Mutations in an antibody Fv against a Streptomyces DUF433 protein

The target is a DUF433 domain-containing protein from Streptomyces.

Target sequence (residues cited without a prefix): MATFPRIVVHAPDAIGGRRVHVDSTILGRATSVRDLVEFFRRAEIPIDEDEIPTTPLIEWRGGGPDVWPAAE

Starting Fv (heavy chain H:, light chain L:, each numbered sequentially): VH: QVQLVQSGAEVKKPGASVKVSCKASGYTFTSSEINWMRQAPGQGLEWMGWIDPSDGYTTYADKFQGRVTFTLDTSISTAYMELSRLRSDDTAVYYCAREEPTEGGIWVPLGIWGQGTLVTVSS VL: DVVMTQSPLSLPVTLGQPASISCRSSQSLQDVMGDQYLHWYLQKPGQSPQLLIYLASNRFSGVPDRFSGSGSGTDFTLKISRVEAEDVGVYYCMQSLVEPDTFGQGTKLEIK

Predicted structure:
Amino acid sequence: MATFPRIVVHAPDAIGGRRVHVDSTILGRATSVRDLVEFFRRAEIPIDEDEIPTTPLIEWRGGGPDVWPAAE
Amino acid sequence: QVQLVQSGAEVKKPGASVKVSCKASGYTFTSSEINWMRQAPGQGLEWMGWIDPSDGYTTYADKFQGRVTFTLDTSISTAYMELSRLRSDDTAVYYCAREEPTEGGIWVPLGIWGQGTLVTVSS
Amino acid sequence: DVVMTQSPLSLPVTLGQPASISCRSSQSLQDVMGDQYLHWYLQKPGQSPQLLIYLASNRFSGVPDRFSGSGSGTDFTLKISRVEAEDVGVYYCMQSLVEPDTFGQGTKLEIK
Repeated sequence: MATFPRIVVHAPDAIGGRRVHVDSTILGRATSVRDLVEFFRRAEIPIDEDEIPTTPLIEWRGGGPDVWPAAE
Repeated sequence: QVQLVQSGAEVKKPGASVKVSCKASGYTFTSSEINWMRQAPGQGLEWMGWIDPSDGYTTYADKFQGRVTFTLDTSISTAYMELSRLRSDDTAVYYCAREEPTEGGIWVPLGIWGQGTLVTVSS
Repeated sequence: DVVMTQSPLSLPVTLGQPASISCRSSQSLQDVMGDQYLHWYLQKPGQSPQLLIYLASNRFSGVPDRFSGSGSGTDFTLKISRVEAEDVGVYYCMQSLVEPDTFGQGTKLEIK
């Protein structure tokens, strides 16, 4: 019997980054969806890039998947 | 400049509750998590958990689950820690601290600390 | 919980001499990106802790360059190249990879 890890993308901070936890462990601080893709790839979490905006497996705090630092 | 200023010392009896305040200034209060630690007299440091001022999300160390509550008053940039059903071994200095950004966008935990609040629990 | 073990617990040092403090964790503190989530703090007498070293080896702003950190995985070291009177206090290592964040027992540095 296996449970899928709890993934939380926290609210953006003052410099636009979002801390990411998997269960009780820090995965990284993301500044884009691309960073999440890389974190999940390295952690062997089976969530594809196209799933990230909509999957119920990710809890988004303080802003949805469209809230990131402006790209210049 | 960034500061965290805590409320004054408290003396409590066993079974009571205590509420410690932590007033932030010099930055956008909602931009950084507030962590709480304690230090018993002559002892080391113990992490109690954190609260995200942006949405009120909380995490508590298992040891304190059911006895500690973190709250906020964002209108005055203040975080609170309330510990209930106090015991004599809850006598400690309680600290709040925040994350600190570094050059290059790396965040470090517990970069800025409040001055500490002594809570004494005695009969 | 991740157990952090410091040695020595008491460190008397002659002014101007080097000092070294060890910290060992019960599990690796390395994340998927290779960062080491180990930090060093100094608590001077009567003061709040202050950050010295973050992510194992980076000096925090304003920290003198006589302080350095090293290590990876489970074994970490703080070094002071030449101890000054202002370095007196208790040194703590702390891990922040896995909640709850946990501290070492502390190393009391004093001038002998």

All structures and binding outcomes here are computed predictions, not measurements.

Design 1. Arginine in place of H:Trp107 (CDR-H3) is paired with glutamate in place of L:Met33 (CDR-L1). The tryptophan hydrogen-bonds to Asp13 and lies against Ile15 and Arg29; the methionine contacts Phe39 and Arg42. With these mutations, the target is predicted to be engaged worse than by the starting Fv, which remains the reference. No reliable pose emerges, perhaps because both mutations put charge where nonpolar surface packed.

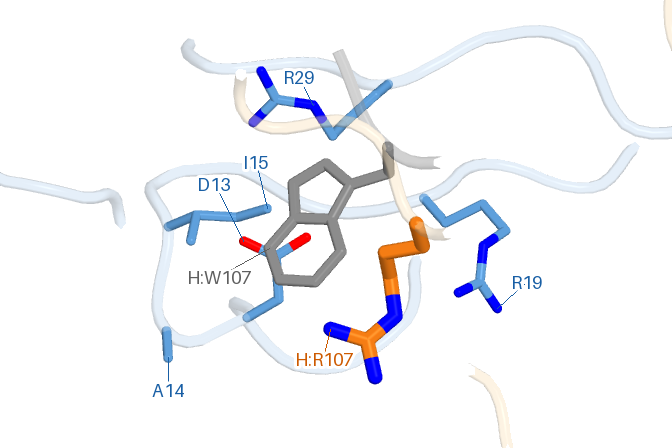
Arginine (orange) in place of H:Trp107 (gray), with target residues (blue) including Asp13, Ile15 and Arg29. The close-ups each come from a single predicted structure, whose polar contacts are dashed; the discussion ignores those that don't recur across predictions.

Design 2. Alanine in place of H:Ser54 (CDR-H2), which grazes Ala11, accompanies proline in place of H:Trp107, which contacts Asp13, Ile15 and Arg29. The pair renders the binder less potent in predicted binding and is discarded. The binding mode is uncertain, so neither mutation can be singled out.

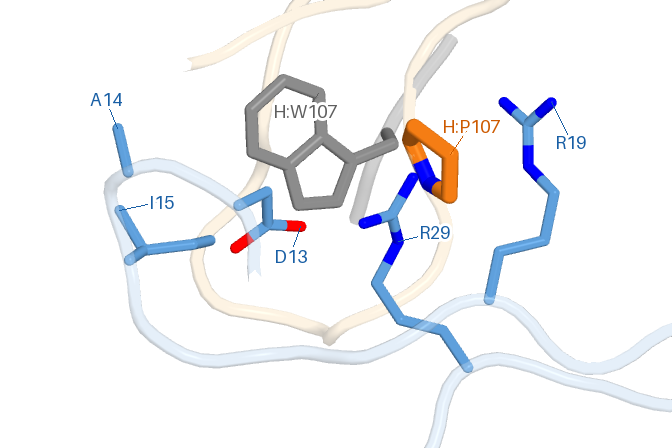
Proline in place of H:Trp107, overlaid on the reference pose with Asp13, Ile15 and Arg29.

Design 3. Proline in place of H:Trp107 now comes with valine in place of L:Leu97 (CDR-L3), which rests on Thr25 and shares a backbone hydrogen bond with Ile26. Predicted affinity holds about steady, and the reference is unchanged. The proline only brushes Asp13 and Arg29, while the valine keeps the backbone bond and packs against Ile26. That packing may offset the missing indole, though this design also differs from design 2 in retaining H:Ser54.

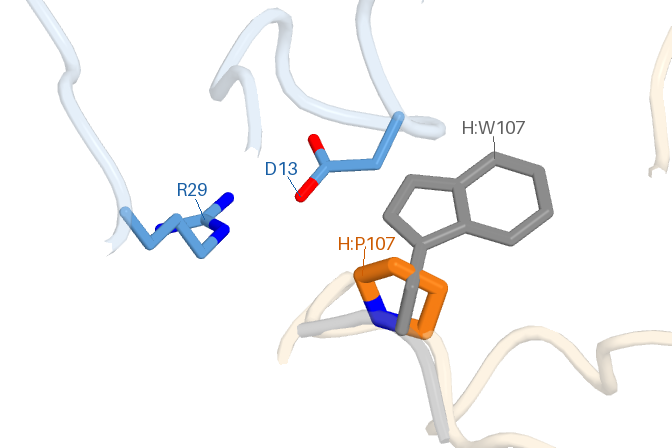
Proline in place of H:Trp107, shown with Asp13 and Arg29.

Design 4. CDR-H2 takes isoleucine in place of H:Ser54, near Ala11, and aspartate in place of H:Tyr57, which hydrogen-bonds to Arg6 and lies against His10 and Arg61. Modelled engagement is worse than for the reference, which stands. The complex cannot be placed confidently; a short carboxylate is plausibly a poor substitute for a ring reaching across this patch.

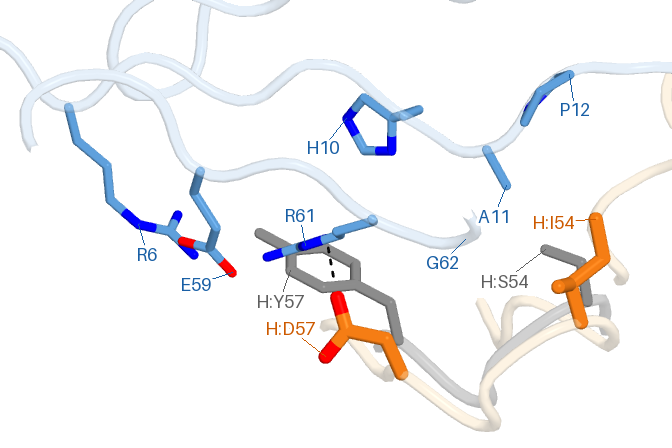
Aspartate in place of H:Tyr57 and isoleucine in place of H:Ser54, with Arg6, His10, Ala11 and Arg61.

Design 5. Proline in place of L:Asp31 (CDR-L1), which skims Leu27, joins serine in place of L:Glu99 (CDR-L3), which hydrogen-bonds to His21 and, backbone to backbone, to Ser24. These mutations render the binder far less potent in predicted binding and are dropped. No dependable pose results. Proline may distort its loop, or serine may fall short of His21.

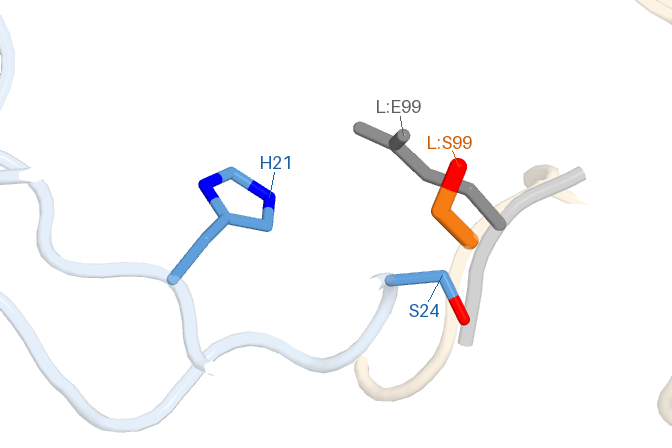
Serine in place of L:Glu99, overlaid on the reference pose with His21 and Ser24.

Design 6. Glutamine goes in place of H:Glu99 (CDR-H3), a salt-bridge partner of Arg19, and tryptophan in place of L:Asp31, at the edge of Leu27. Under these mutations, computed affinity goes down sharply, and neither is kept. The pose is unresolved, but a neutral amide cannot form the salt bridge, and the indole may crowd CDR-L1.

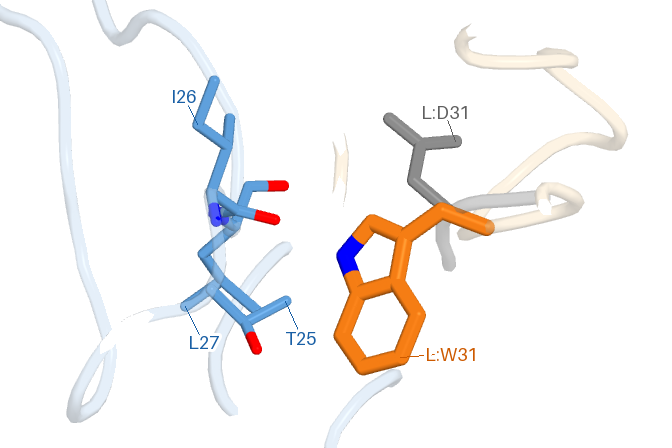
Tryptophan in place of L:Asp31, overlaid on the reference pose with Thr25, Ile26 and Leu27.

Design 7. CDR-H3 takes aspartate in place of H:Glu99, which pairs with Arg19, and tyrosine in place of H:Gly105, which lightly touches Ile15 and Arg29. With both present, the target is predicted to be engaged better, and this design becomes the reference. H:Asp99 keeps the salt bridge, while H:Tyr105 packs against Phe39 and forms a backbone hydrogen bond with Arg29. Nearby, H:Pro101 gains contact with Asp13, H:Thr102 bonds to Arg29, and H:Trp107 trades packing on Asp13 for Ile26. The loop appears to seat more fully, through either mutation or both.

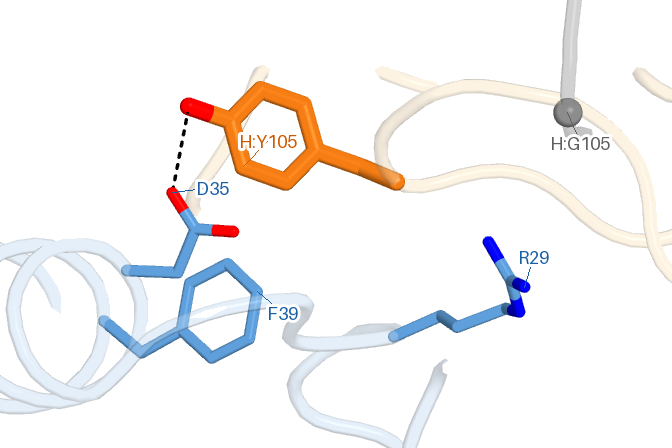
Tyrosine in place of H:Gly105, with Arg29, Asp35 and Phe39.

Design 8. Threonine in place of H:Asp55 (CDR-H2), which forms a salt bridge with Arg61, is combined with methionine in place of H:Thr102 (CDR-H3), which has a backbone hydrogen bond to Arg29. The combination is predicted to make the binder far less potent and is set aside. No convincing complex forms in the model; losing the charge opposite Arg61 is a plausible contributor.

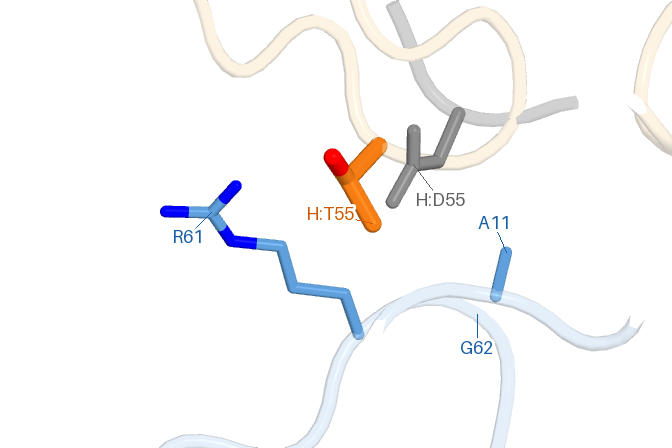
Threonine in place of H:Asp55, with Ala11, Arg61 and Gly62.

Design 9. CDR-H3 receives glutamine in place of H:Asp99, the partner of Arg19, and asparagine in place of H:Pro101, which sits against Asp13 and Ile15. Expected affinity goes down, so the reference stays. Both new residues make only glancing contacts, and the bond from H:Thr102 to Arg29 disappears. As in design 6, removing the acid probably costs binding, and the loop may also loosen without its proline.

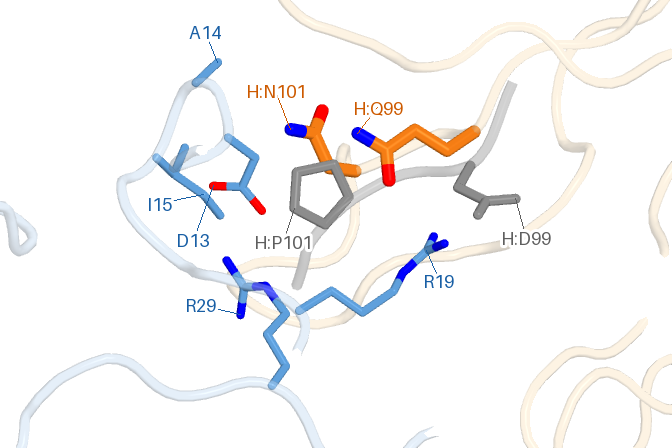
Asparagine in place of H:Pro101 and glutamine in place of H:Asp99, with Asp13, Ile15 and Arg19.

Design 10. Phenylalanine in place of H:Trp107, now lying against Arg19, Ile26 and Arg29, accompanies tryptophan in place of L:Tyr37 (CDR-L1), which also contacts Ile26. The target is engaged better in the model, and both mutations enter the reference. H:Phe107 packs against Arg19 and Ile26, and L:Trp37 against Ile26, while L:Glu99 loses its bond to His21. The contacts do not readily explain the gain, though the resized rings may fit better around Ile26.

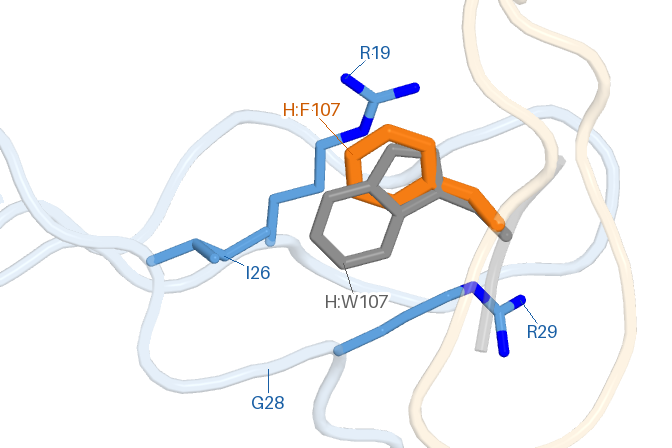
Phenylalanine in place of H:Trp107, with Arg19, Ile26 and Arg29.

Design 11. Proline goes in place of H:Gly104 (CDR-H3), which has a backbone hydrogen bond to Arg29, and valine in place of L:Leu29 (CDR-L1), which has no lasting target contact. The pair renders the binder less potent in predicted binding and is not retained. The proline merely grazes Arg29, and the valine stays off the target. Proline's ring may prevent the backbone geometry that the bond needs.

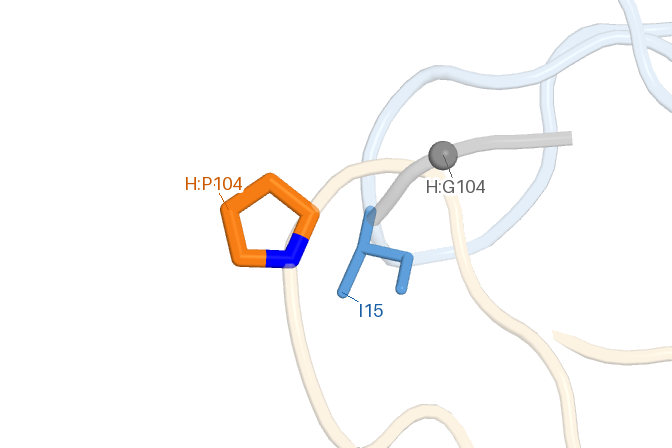
Proline in place of H:Gly104, shown with Ile15.

Design 12. Tyrosine in place of H:Asp52 (CDR-H2), in faint contact with Ala11, joins isoleucine in place of H:Pro101, which rests on Asp13. Under these mutations, modelled affinity falls steeply, and the reference holds. The tyrosine packs against Ala11 and the isoleucine against Asp13 and Ile15. However, H:Asp55 loses its salt bridge with Arg61, H:Tyr57 its packing on His10, and H:Glu33 its packing on Arg19. The added bulk seems to displace more valuable neighbors.

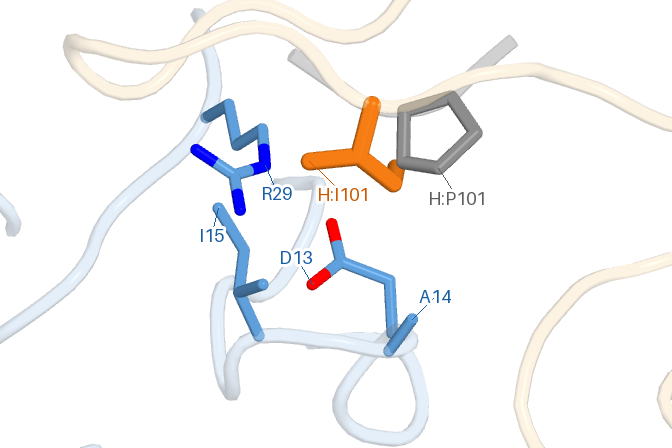
Isoleucine in place of H:Pro101, with Asp13, Ala14 and Ile15.

Design 13. Valine in place of H:Tyr105 is paired with glutamate in place of L:Asp31. The tyrosine hydrogen-bonds to Asp35 and the Arg29 backbone and lies against Phe39; the aspartate skims Ile26 and Leu27. Predicted engagement is far worse than for the reference, and both mutations are dropped. The valine holds no stable contact, the glutamate stays peripheral, and H:Asp99 loses packing on Arg19. Removal of the tyrosine's contacts is the likelier cause.

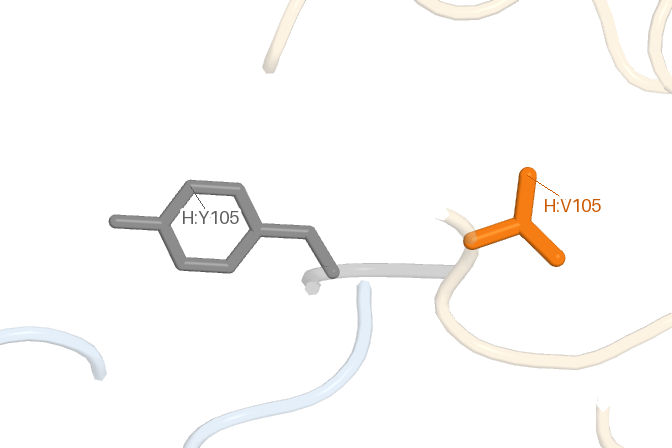
Valine in place of H:Tyr105, with no target residue near enough to be drawn.

Design 14. Aspartate goes in place of L:Met33, which lies along helix residues Glu38, Phe39 and Arg42, and asparagine in place of L:Glu99, backbone-bonded to Ser24. These mutations leave the binder far less potent in computed binding, and the reference stands. The pose is indeterminate. As in design 1, an acid replacing L:Met33 may sacrifice nonpolar packing and be repelled by Glu38.

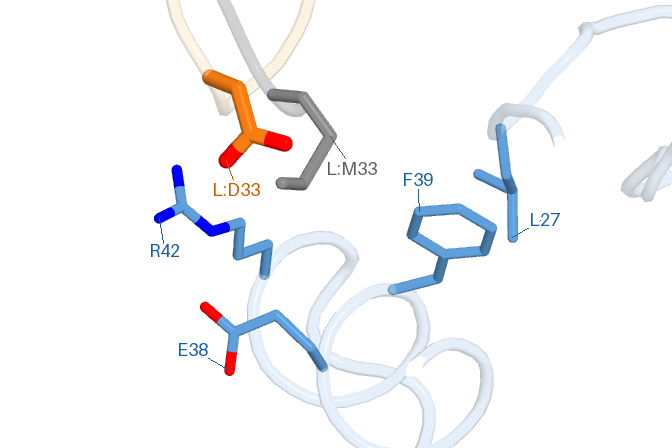
Aspartate in place of L:Met33, overlaid on the reference pose with Glu38, Phe39 and Arg42.

Design 15. Serine in place of H:Glu33 (CDR-H1), which packs and forms a salt bridge with Arg19, accompanies threonine in place of H:Ile106 (CDR-H3), which brushes Arg29. Predicted affinity goes up, making this design the reference. H:Ser33 hydrogen-bonds to Arg19, and H:Thr106 remains marginal. With H:Asp99 already pairing with Arg19, a small neutral partner may suit the site better than a second acid, although the threonine could also contribute.

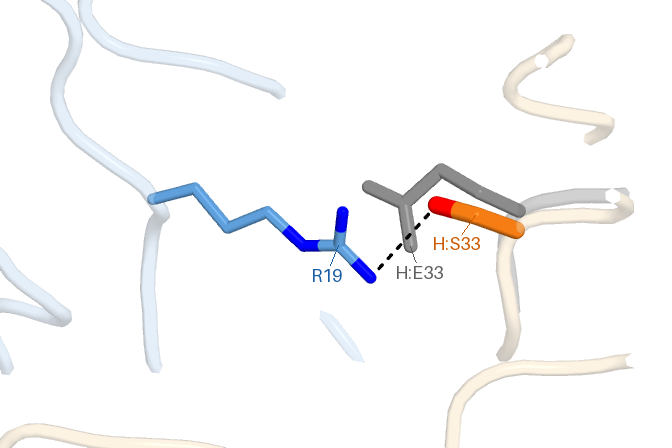
Serine in place of H:Glu33, shown with Arg19.

Design 16. Isoleucine in place of H:Ser31 (CDR-H1), which touches Ala14 and bonds to its backbone, joins tyrosine in place of L:Glu99, here bonded to both His21 and Ser24. The target is predicted to be engaged about as well as by the reference, which is retained. The tyrosine keeps both bonds and packs against both partners, while H:Tyr57 gains contact with Val8 and L:Val98 with Ser24. The isoleucine touches Ala14 without the backbone bond, and H:Pro101 loses packing on Asp13. Gains and losses may cancel.

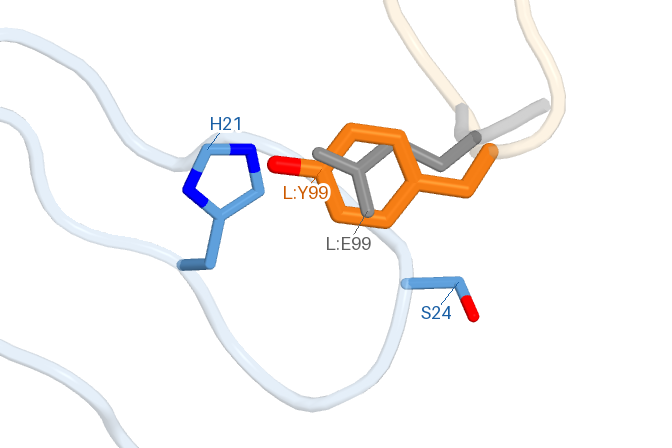
Tyrosine in place of L:Glu99, with His21 and Ser24.

Design 17. CDR-H2 takes aspartate in place of H:Trp50, which rests on His10, and glutamate in place of H:Tyr57, which contacts Arg6, His10 and Arg61. The pair is expected to render the binder less potent and is discarded. The aspartate makes no consistent contact; the glutamate forms a salt bridge with Arg61 but sits close to the target's Glu59. The new ion pair probably cannot repay that repulsion and the loss of both rings from His10.

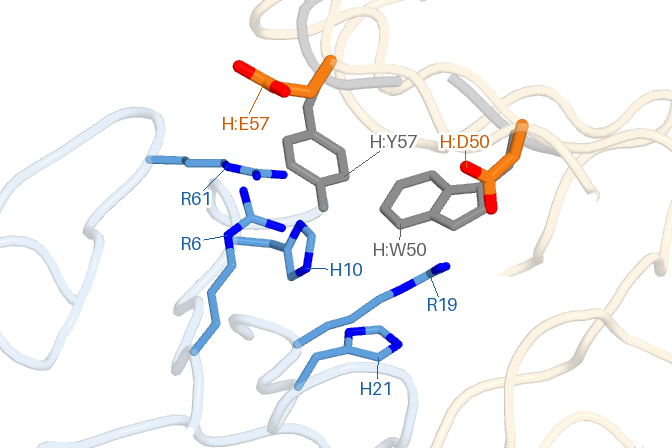
Glutamate in place of H:Tyr57 and aspartate in place of H:Trp50, with Arg6, His10 and Arg61.

Design 18. Glutamate goes in place of H:Asp99, which packs and pairs with Arg19, and serine in place of H:Phe107, which lies against Arg19 and Ile26. Under these mutations, predicted affinity goes down sharply, and neither is kept. The glutamate preserves the salt bridge without the packing, and the serine has no steady hold on the target. A small polar residue likely leaves Ile26 poorly covered, though the longer acid may share responsibility.

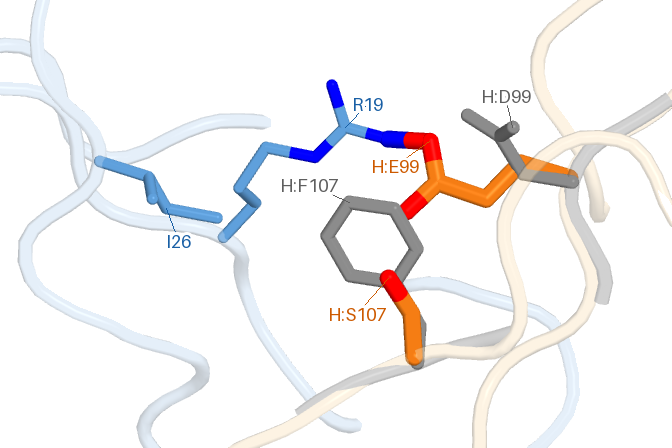
Glutamate in place of H:Asp99 and serine in place of H:Phe107, with Arg19 and Ile26.

Design 15 is the best overall, with a confidently modelled interface and far better predicted binding than the starting Fv. It carries H:Asp99 and H:Tyr105 from design 7, H:Phe107 and L:Trp37 from design 10, and its own H:Ser33 and H:Thr106.

Final sequence: VH: QVQLVQSGAEVKKPGASVKVSCKASGYTFTSSSINWMRQAPGQGLEWMGWIDPSDGYTTYADKFQGRVTFTLDTSISTAYMELSRLRSDDTAVYYCARDEPTEGYTFVPLGIWGQGTLVTVSS VL: DVVMTQSPLSLPVTLGQPASISCRSSQSLQDVMGDQWLHWYLQKPGQSPQLLIYLASNRFSGVPDRFSGSGSGTDFTLKISRVEAEDVGVYYCMQSLVEPDTFGQGTKLEIK

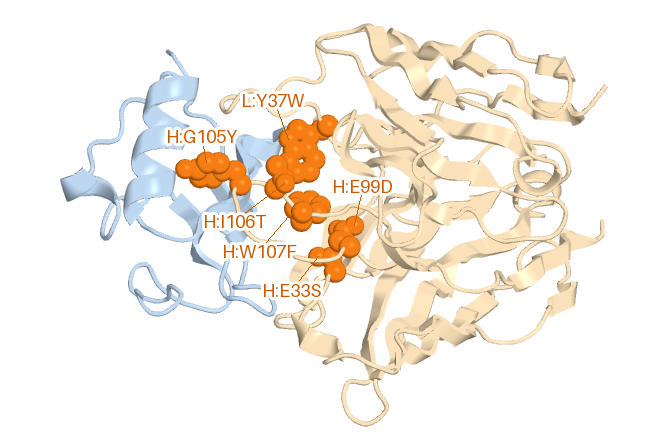
The final complex, with the target pale blue, the binder pale orange and side chains that differ from the start as orange spheres.

Because the mutations come in pairs, preferences at single positions are inferences. At Arg19, the predictions favor one short acid, H:Asp99, supported by a small hydrogen-bonding residue, H:Ser33. Around Ile26 they favor the aromatic pair H:Phe107 and L:Trp37, and along the helix bearing Phe39, the ring of H:Tyr105 with nonpolar L:Val32 and L:Met33. His10 is best served by the rings of H:Trp50 and H:Tyr57, and Arg61 by the acid H:Asp55. Backbone hydrogen bonds complete the interface, linking CDR-H3 to Arg29, H:Ser31 to Ala14, and L:Leu97 and L:Glu99 to Ile26 and Ser24. H:Pro101 and H:Gly104 appear to shape CDR-H3 for these bonds, and position L:99 seems to prefer a side chain long enough to reach His21, such as glutamate or tyrosine.

The predictions disfavor neutralizing H:Asp55 or H:Asp99, putting acids in place of L:Met33, H:Trp50 or H:Tyr57, and adding bulk at H:Asp52 and H:Pro101 together. They also generally disfavor giving up the rings at H:105 and H:107, although proline at H:107 is tolerated alongside L:Val97 in the starting Fv.